The target was a bacterial DUF1722 domain-containing protein.

Target sequence: MNDNKKISQKLWAQNKYLVLSKSQKIYKDIRALLKKEDIAPDEVQLLIDQAIKLEENPKEVINSLQHIWGYFKNCAEKNAKEKFLNMIELYKYGKINKKEILIYLLTLLKKYPNKYLEDSNIFKEEEN

Starting nanobody, numbered sequentially like the target: EVQLVESGGGLVQAGGSLRLSCVASGITLSDSILAWYRQPPGNERDWVATISIFNTKYADSVKGRFTVSRDNAKNTLYLQMNSLEPEDTATYYCWDIDDNIWGQGTLVTVSS

Here is the predicted structure of the unmutated complex.
């Protein structure tokens, strides 16, 4: 694997849940781009930057957060799922912010470590 | 045992004020996401407000009239209700979202 492909795959791994939280279309476009043998990291970064600039869309955010929840569904306690579902419902109707759910998922990640999620930039998008 | 107990409800004239309390035992509220809901007679529970360590949000119908606060030393959630209207008549419940525990409610009646 050449250096460009390695850099592009690492860049994608760090950003795929952030991108999914913004646009399923751009998510699929980057996956298609990464199938090419001669990809440039700049092409991947350009699409990531386009996704980051999009306004928050609750449907896309919920979809991404549910994918992240999938890492915990088999190891987390029963009340953890109930709390996650309650927070998703509240977020859906504007009763809490996305930040609340991301913080909760970070507490789960501390209890059930996963290196892939630990390196994900969706947890680092928080200003302040 | 874990409990949430609301108090401070009662009969009040329109334009009046009440302060509701929700006292927790068996859990600590300081880091919890907490909410007030109300159930008007014959209707479903309606969201009133949510408080976290980051922010507080209010339903449009109560903005500017109701204030949520937390006293961590007393392990208590408050709802200050000002400029009460007959439409605010309901049983008011506190909810600890983190633990998924509801109080039993306190009745507020606003007469015109």

All structures and binding effects here were computed rather than measured, and they could be mistaken.

We began in the binder's CDR2, with S52D+K57R. S52 hydrogen-bonded to the target's E100, while K57 lay along the target's G94, K95 and I96 and hydrogen-bonded to its N97. For this mutant, association was predicted to be strongly disfavored relative to the parent sequence. No reliable binding pose emerged. Aspartate beside a glutamate may have been repelled, though the arginine could also have contributed.

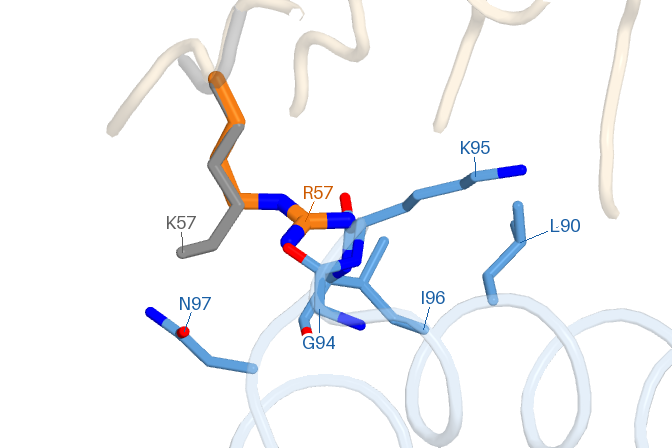
K57R overlaid on the parent's pose near target G94 to N97, with the old side chain gray, the new one orange and target residues blue. Only one of the repeated predictions is pictured each time, with dashes for its possible hydrogen bonds; a bond that most other predictions lack is treated as absent in the text.

D98R+N100P changed CDR3, where D98 formed a salt bridge with the target's K83 and N100 hydrogen-bonded to its E82. With these mutations, predicted engagement was severely impaired. The complex could not be modelled convincingly. Arginine would face a like charge, and proline would remove the hydrogen-bonding amide while stiffening the loop.

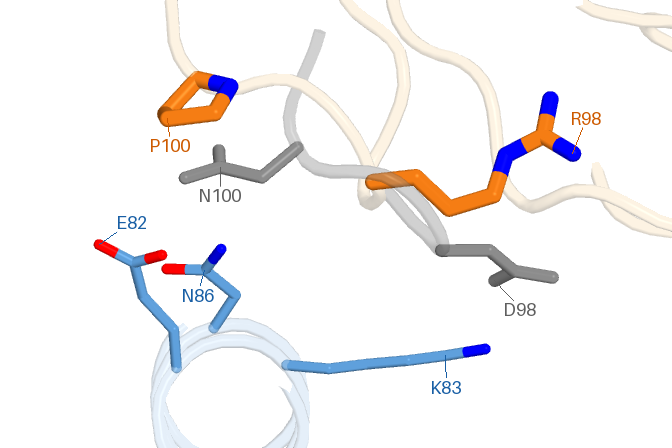
D98R and N100P beside target E82, K83 and N86.

Next came T50W+W95S. The binder's T50, in CDR2, hydrogen-bonded to the backbone of target K95, and its W95, in CDR3, rested against target N86 and L90. We expected binding far weaker than the parent's. The placement was uncertain, perhaps because one mutation crowded a small polar site while the other stripped away a broad nonpolar surface.

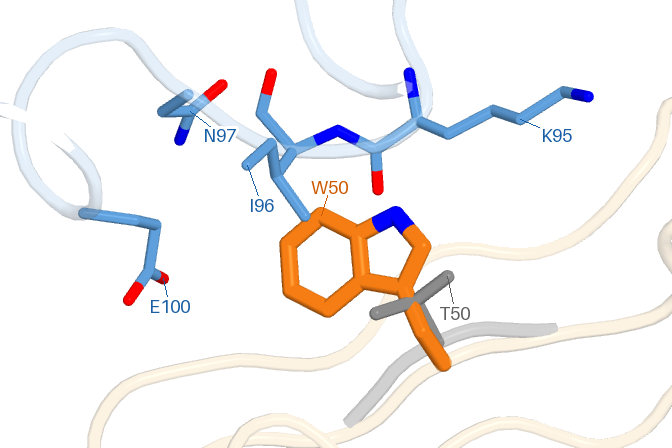
T50W overlaid on the parent's pose near target K95, I96, N97 and E100.

S52G+F54I replaced the serine bonded to target E100 and a CDR2 phenylalanine lying against target K99, E100 and I103. The modelled interface bound better, and this became the parent sequence. G52 only grazed E100, but the backbones of binder I53 and I54 now hydrogen-bonded to that glutamate. I54 kept the contact with I103, while binder N55 bonded to target N97 and binder I33 reached target M87. Smaller side chains probably let the loop's backbone settle around E100, although neither mutation could be credited alone.

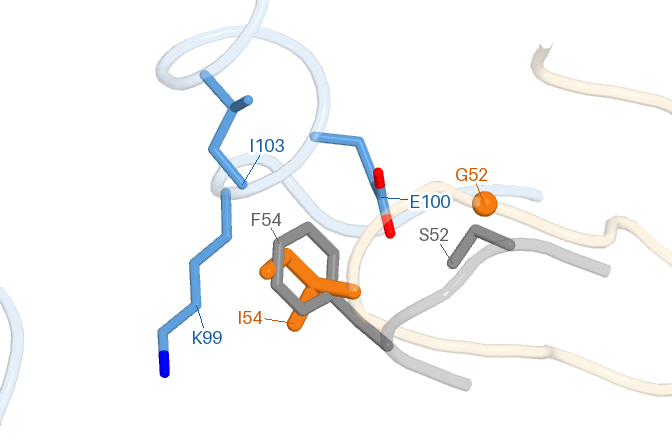
S52G and F54I beside target K99, E100 and I103.

D98P+N100Y returned to the CDR3 residues that held target K83 by a salt bridge and target E82 by a hydrogen bond. Predicted association was heavily disfavored relative to the new parent. There was no dependable pose to inspect. Proline could not supply the negative charge, and either its rigidity or the tyrosine's bulk may have disturbed the loop.

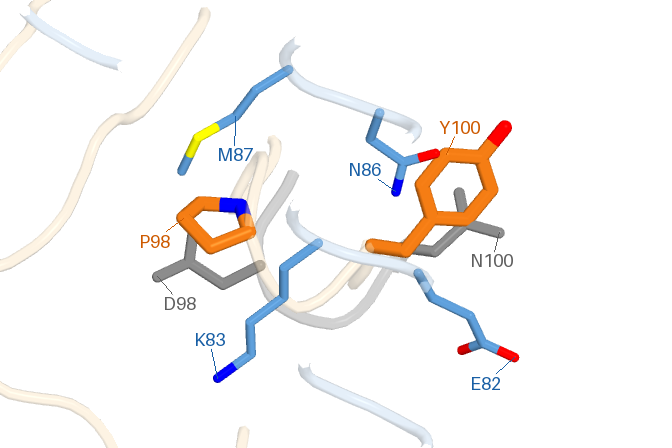
D98P and N100Y near target E82, K83, N86 and M87.

In G52Y+D98N, the mutations fell on the glycine skimming target E100 and the aspartate paired with target K83. Once the binder took these on, its computed engagement dropped sharply. It found no well-defined position. Asparagine kept aspartate's shape without its charge, and tyrosine plausibly filled the space that had let CDR2 approach.

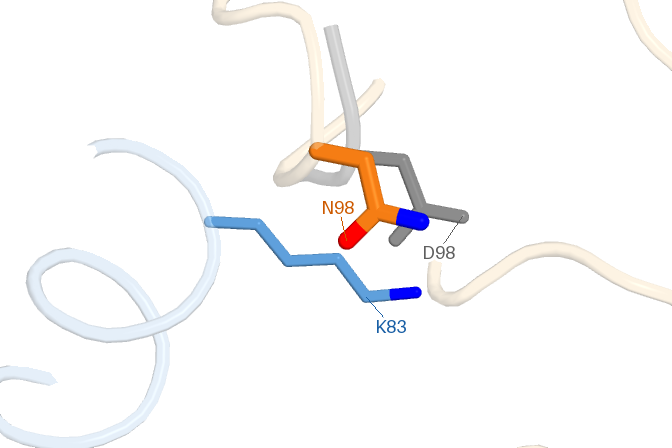
D98N overlaid on the parent's pose beside target K83.

Then we had I54P+N100V. The binder's I54 touched target I103 and bonded through its backbone to target E100, and the binder's N100 bonded to target E82. Expected binding was much weaker than the parent's. The pose shifted, leaving P54 brushing target P113 and N114, and V100 against target H67. Binder I33, T50 and N55 lost contacts with target M87, I96 and N97, respectively. Proline has no backbone NH to offer a glutamate, which may have helped dislodge CDR2.

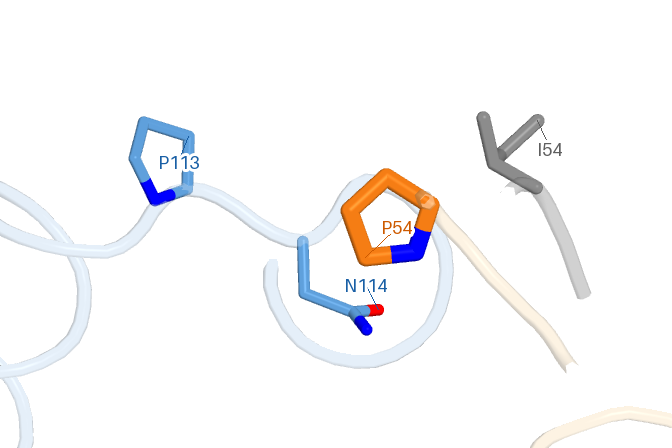
I54P near target P113 and N114, with the parent binder overlaid on the mutant's pose.

K57R+I97Y altered the lysine running along the target's G94 to N97 loop, and a CDR3 isoleucine that touched target L90 and made a backbone hydrogen bond to target N86. The interface was predicted to bind far worse. No trustworthy pose resulted. Both mutants containing K57R had fared badly, hinting that positive charge alone was insufficient there, but the tyrosine's effect could not be separated out.

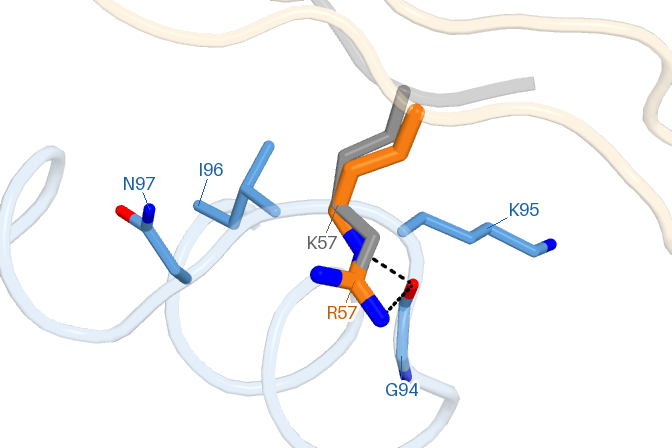
K57R beside target G94, K95, I96 and N97.

N55S+I97F changed that same isoleucine, by target N86 and L90, along with the CDR2 asparagine that bonded to target N97 and, through its backbone, to target E100. Computed association was strongly favored over the parent's, so both mutations were carried forward. F97 spread across target K83, N86, M87 and L90. S55 touched N97, kept the backbone bond to E100 and added a side-chain bond to it. Binder I33 slipped away from M87, K57 lost its bond to N97, and D98 sat less snugly against K83 while retaining the salt bridge. Broader coverage of the helix by a nonpolar ring, together with a hydroxyl for the glutamate, apparently outweighed those losses.

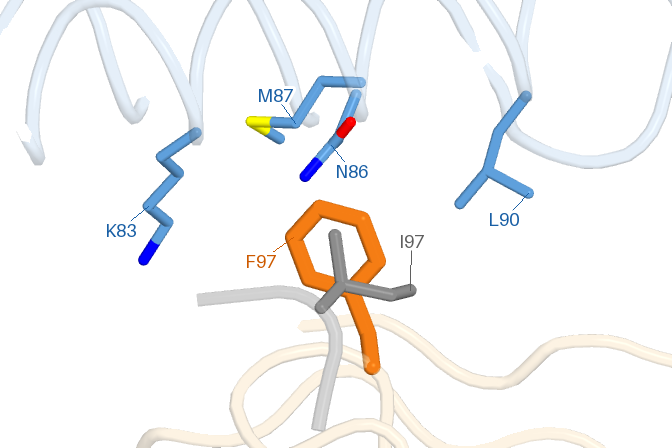
I97F beside target K83, N86, M87 and L90.

We moved on to T50S+W95E. The binder's T50 bonded to the backbone of target K95 and touched I96, while the binder's W95 leaned on target L90. Engagement was predicted to be badly impaired. S50 preserved the hydrogen bond but lost I96, E95 made no lasting contact, and binder F97 withdrew from target K83 and N86. New contacts, including bonds from binder D31 and Y37 to target K83 and K95, did not compensate. The threonine's methyl and the tryptophan's ring had probably supplied useful nonpolar packing.

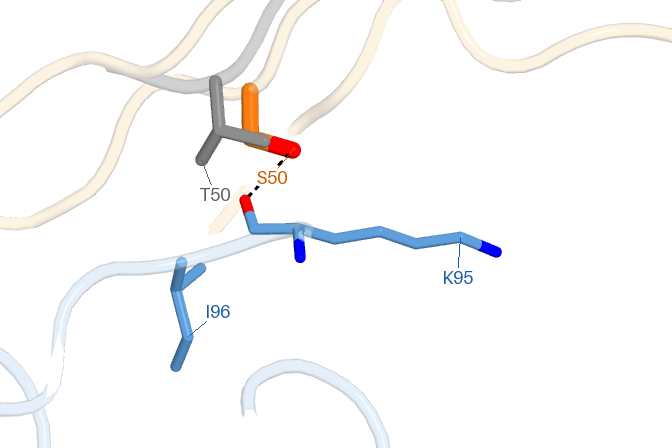
T50S beside target K95 and I96.

T28D+D31L involved CDR1 residues that had no persistent contact with the target. We expected binding on par with the parent's, and the parent was retained. Neither replacement engaged the target either, which likely explained why moving a charge and adding a hydrophobic group mattered so little.

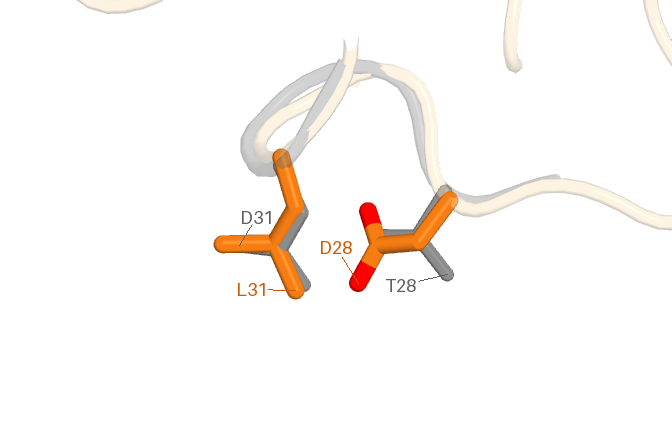
T28D and D31L, with no target residue near enough to be drawn.

T50W+I54W put tryptophans in place of the threonine at target K95 and I96 and the isoleucine at target K99, E100 and I103. The modelled interface bound much worse. The binder could not be placed with any assurance. Such large rings may have kept CDR2 from approaching closely enough to hydrogen-bond.

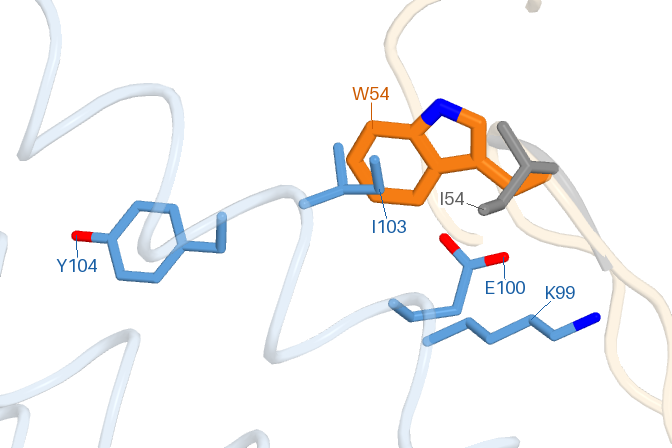
I54W overlaid on the parent's pose near target K99, E100, I103 and Y104.

In S55K+K57Q, the original serine touched target N97 and bonded to E100. The original lysine bonded to the backbone of target G94 and lay against K95 and I96. Predicted association was disfavored relative to the parent. K55 kept the backbone bond to E100 but lost the side-chain bond, and it sat close to the target's K99. Q57 still followed the loop, though without bonding to G94. Charge repulsion and the missing hydrogen bonds were both plausible costs.

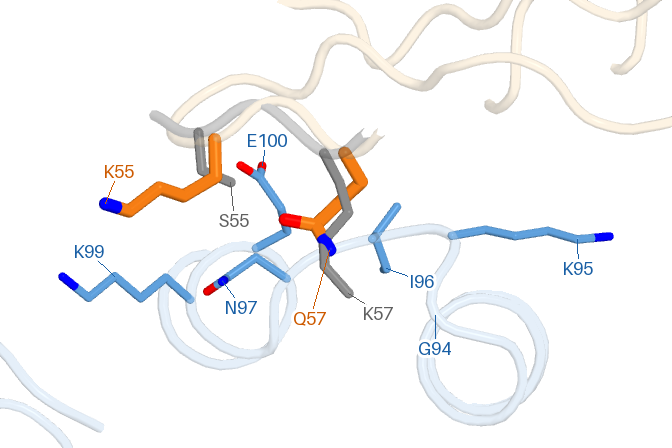
S55K and K57Q beside target G94 to N97, K99 and E100.

I33T+S55D changed a CDR1 isoleucine lightly contacting target M87 and I96, plus the serine at target N97 and E100. With this pair, computed engagement was greatly impaired. No credible arrangement appeared. Aspartate would bring a negative charge to E100 where a hydrogen-bond donor had been, and threonine may have suited its nonpolar neighbors less well.

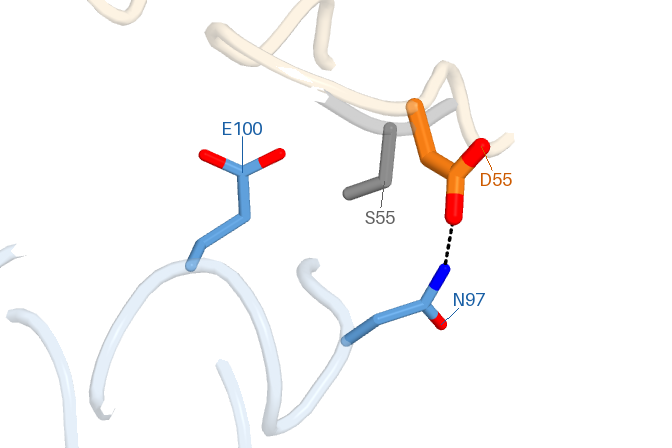
S55D beside target N97 and E100.

K57L+F97K replaced the lysine bonded to target G94 and the phenylalanine covering target K83, N86, M87 and L90. Expected binding was far weaker than the parent's. The pose was left unresolved. Leucine could not make the lysine's hydrogen bond, and the new lysine would put a charge on a partly hydrophobic patch next to K83, so either might have been responsible.

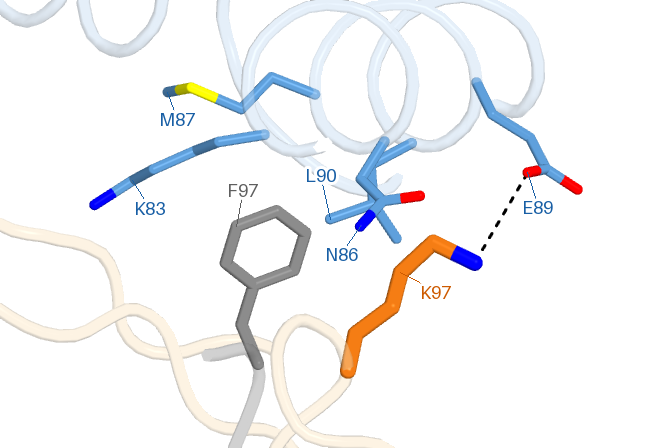
F97K near target K83, N86, M87, E89 and L90.

For I53K+W95M, the binder's isoleucine had met target E100 through its backbone, and its tryptophan had touched target L90. The interface was predicted to bind worse. K53 kept the backbone bond, as one might expect of a main-chain interaction. M95 made no consistent contact, and binder F97 lost target K83 and M87, although small contacts were gained elsewhere. Since F97 had also retreated in the mutant containing W95E, the tryptophan may have helped position that ring.

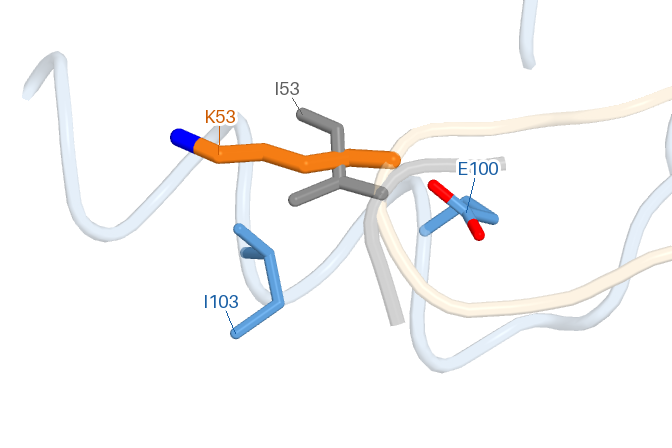
I53K near target E100 and I103.

S55E+D98G took away the serine bonded to target E100 and the aspartate paired with target K83. In the model, association was less favorable than for the parent. E55 bonded to target N97 and held E100 only through its backbone. G98 merely skimmed target N79, E82 and K83, and binder F97 lost target N86. Losing the salt bridge and the serine's hydroxyl probably outweighed the gains, which included a bond from binder K57 to N97.

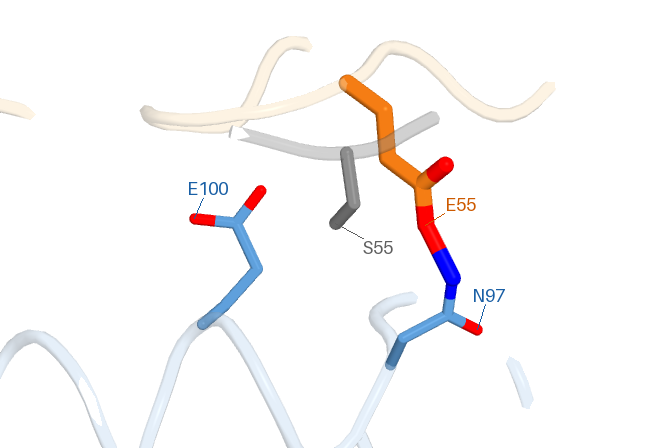
S55E beside target N97 and E100.

G52F+D98E enlarged both the glycine at the edge of target E100 and the aspartate bridging to target K83. Predicted engagement suffered severely. No convincing complex formed. Because glutamate preserved the charge, crowding by the phenylalanine seemed the likelier cause, although the longer acid might also have fitted poorly.

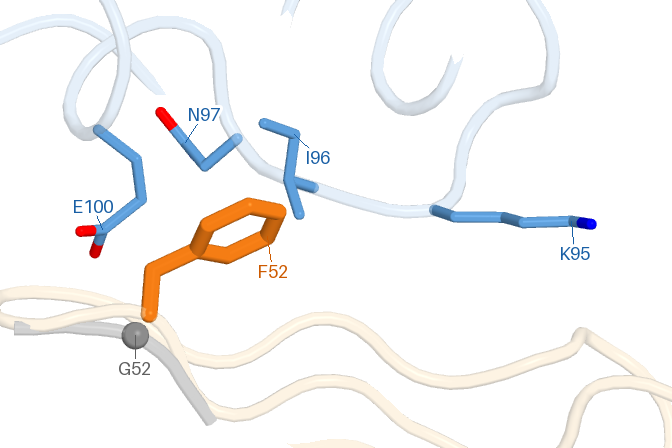
G52F overlaid on the parent's pose near target K95, I96, N97 and E100.

G52T+F97V changed the glycine beside target E100 and the ring spanning target K83, N86, M87 and L90. We expected weaker binding than the parent's. T52 hydrogen-bonded to E100, but the backbone bonds from binder I53 and I54 disappeared, as did I54's contact with target I103. V97 reached only L90. This resembled the starting design with its serine at 52, suggesting that even a small side chain there displaced a better backbone arrangement.

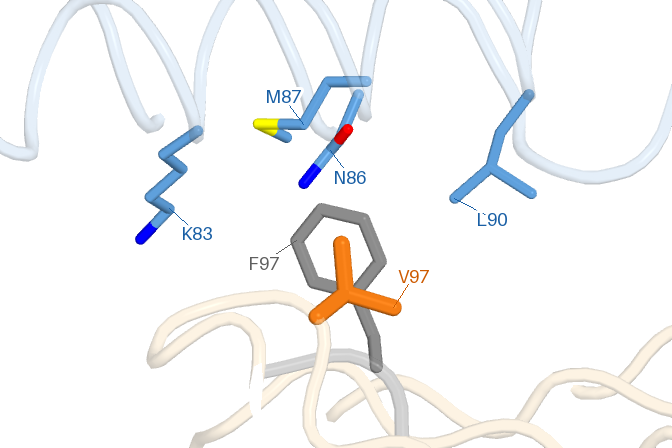
F97V beside target K83, N86, M87 and L90.

The best design overall therefore carried S52G+F54I+N55S+I97F. It was predicted to bind far better than the starting nanobody, with moderate confidence in the modelled interface.

Its sequence was: EVQLVESGGGLVQAGGSLRLSCVASGITLSDSILAWYRQPPGNERDWVATIGIISTKYADSVKGRFTVSRDNAKNTLYLQMNSLEPEDTATYYCWDFDDNIWGQGTLVTVSS

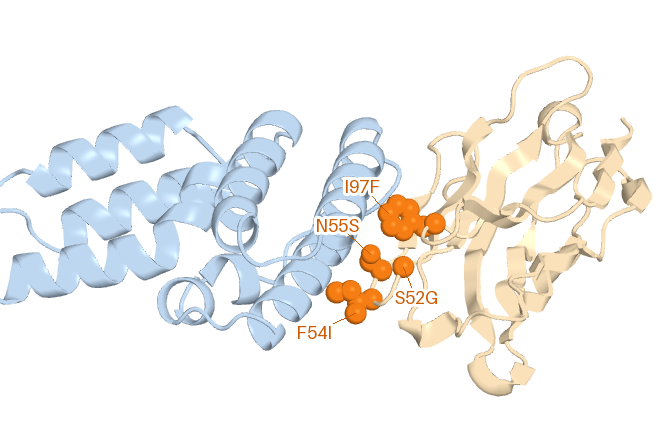
The whole final complex, with the target pale blue, the binder pale orange and side chains that differ from the start as orange spheres.

So what did this target want? Mutations always came in pairs, so the preferences at single positions remained inferences. Around target E100, the predictions favored hydrogen bonds from the binder's backbone at 53 to 55, with glycine at 52 leaving room, isoleucine at 54 against target K99 and I103, and a small neutral hydroxyl at 55. Along the target's G94 to N97 loop, they favored keeping binder T50 and K57, which combined backbone recognition with side-chain packing, while framework W47 stayed against target K95. On the helix bearing K83 to L90, they favored nonpolar aromatic surface from binder F97 and W95, with D98 paired to K83.

The predictions weighed against bulk at binder positions 50 and 52, proline or tryptophan at 54, either charge at 55, replacing the lysine at 57, smaller or charged residues at 95 and 97, and giving up the aspartate at 98. Positions 28 and 31, which stood clear of the target, appeared to have room for change.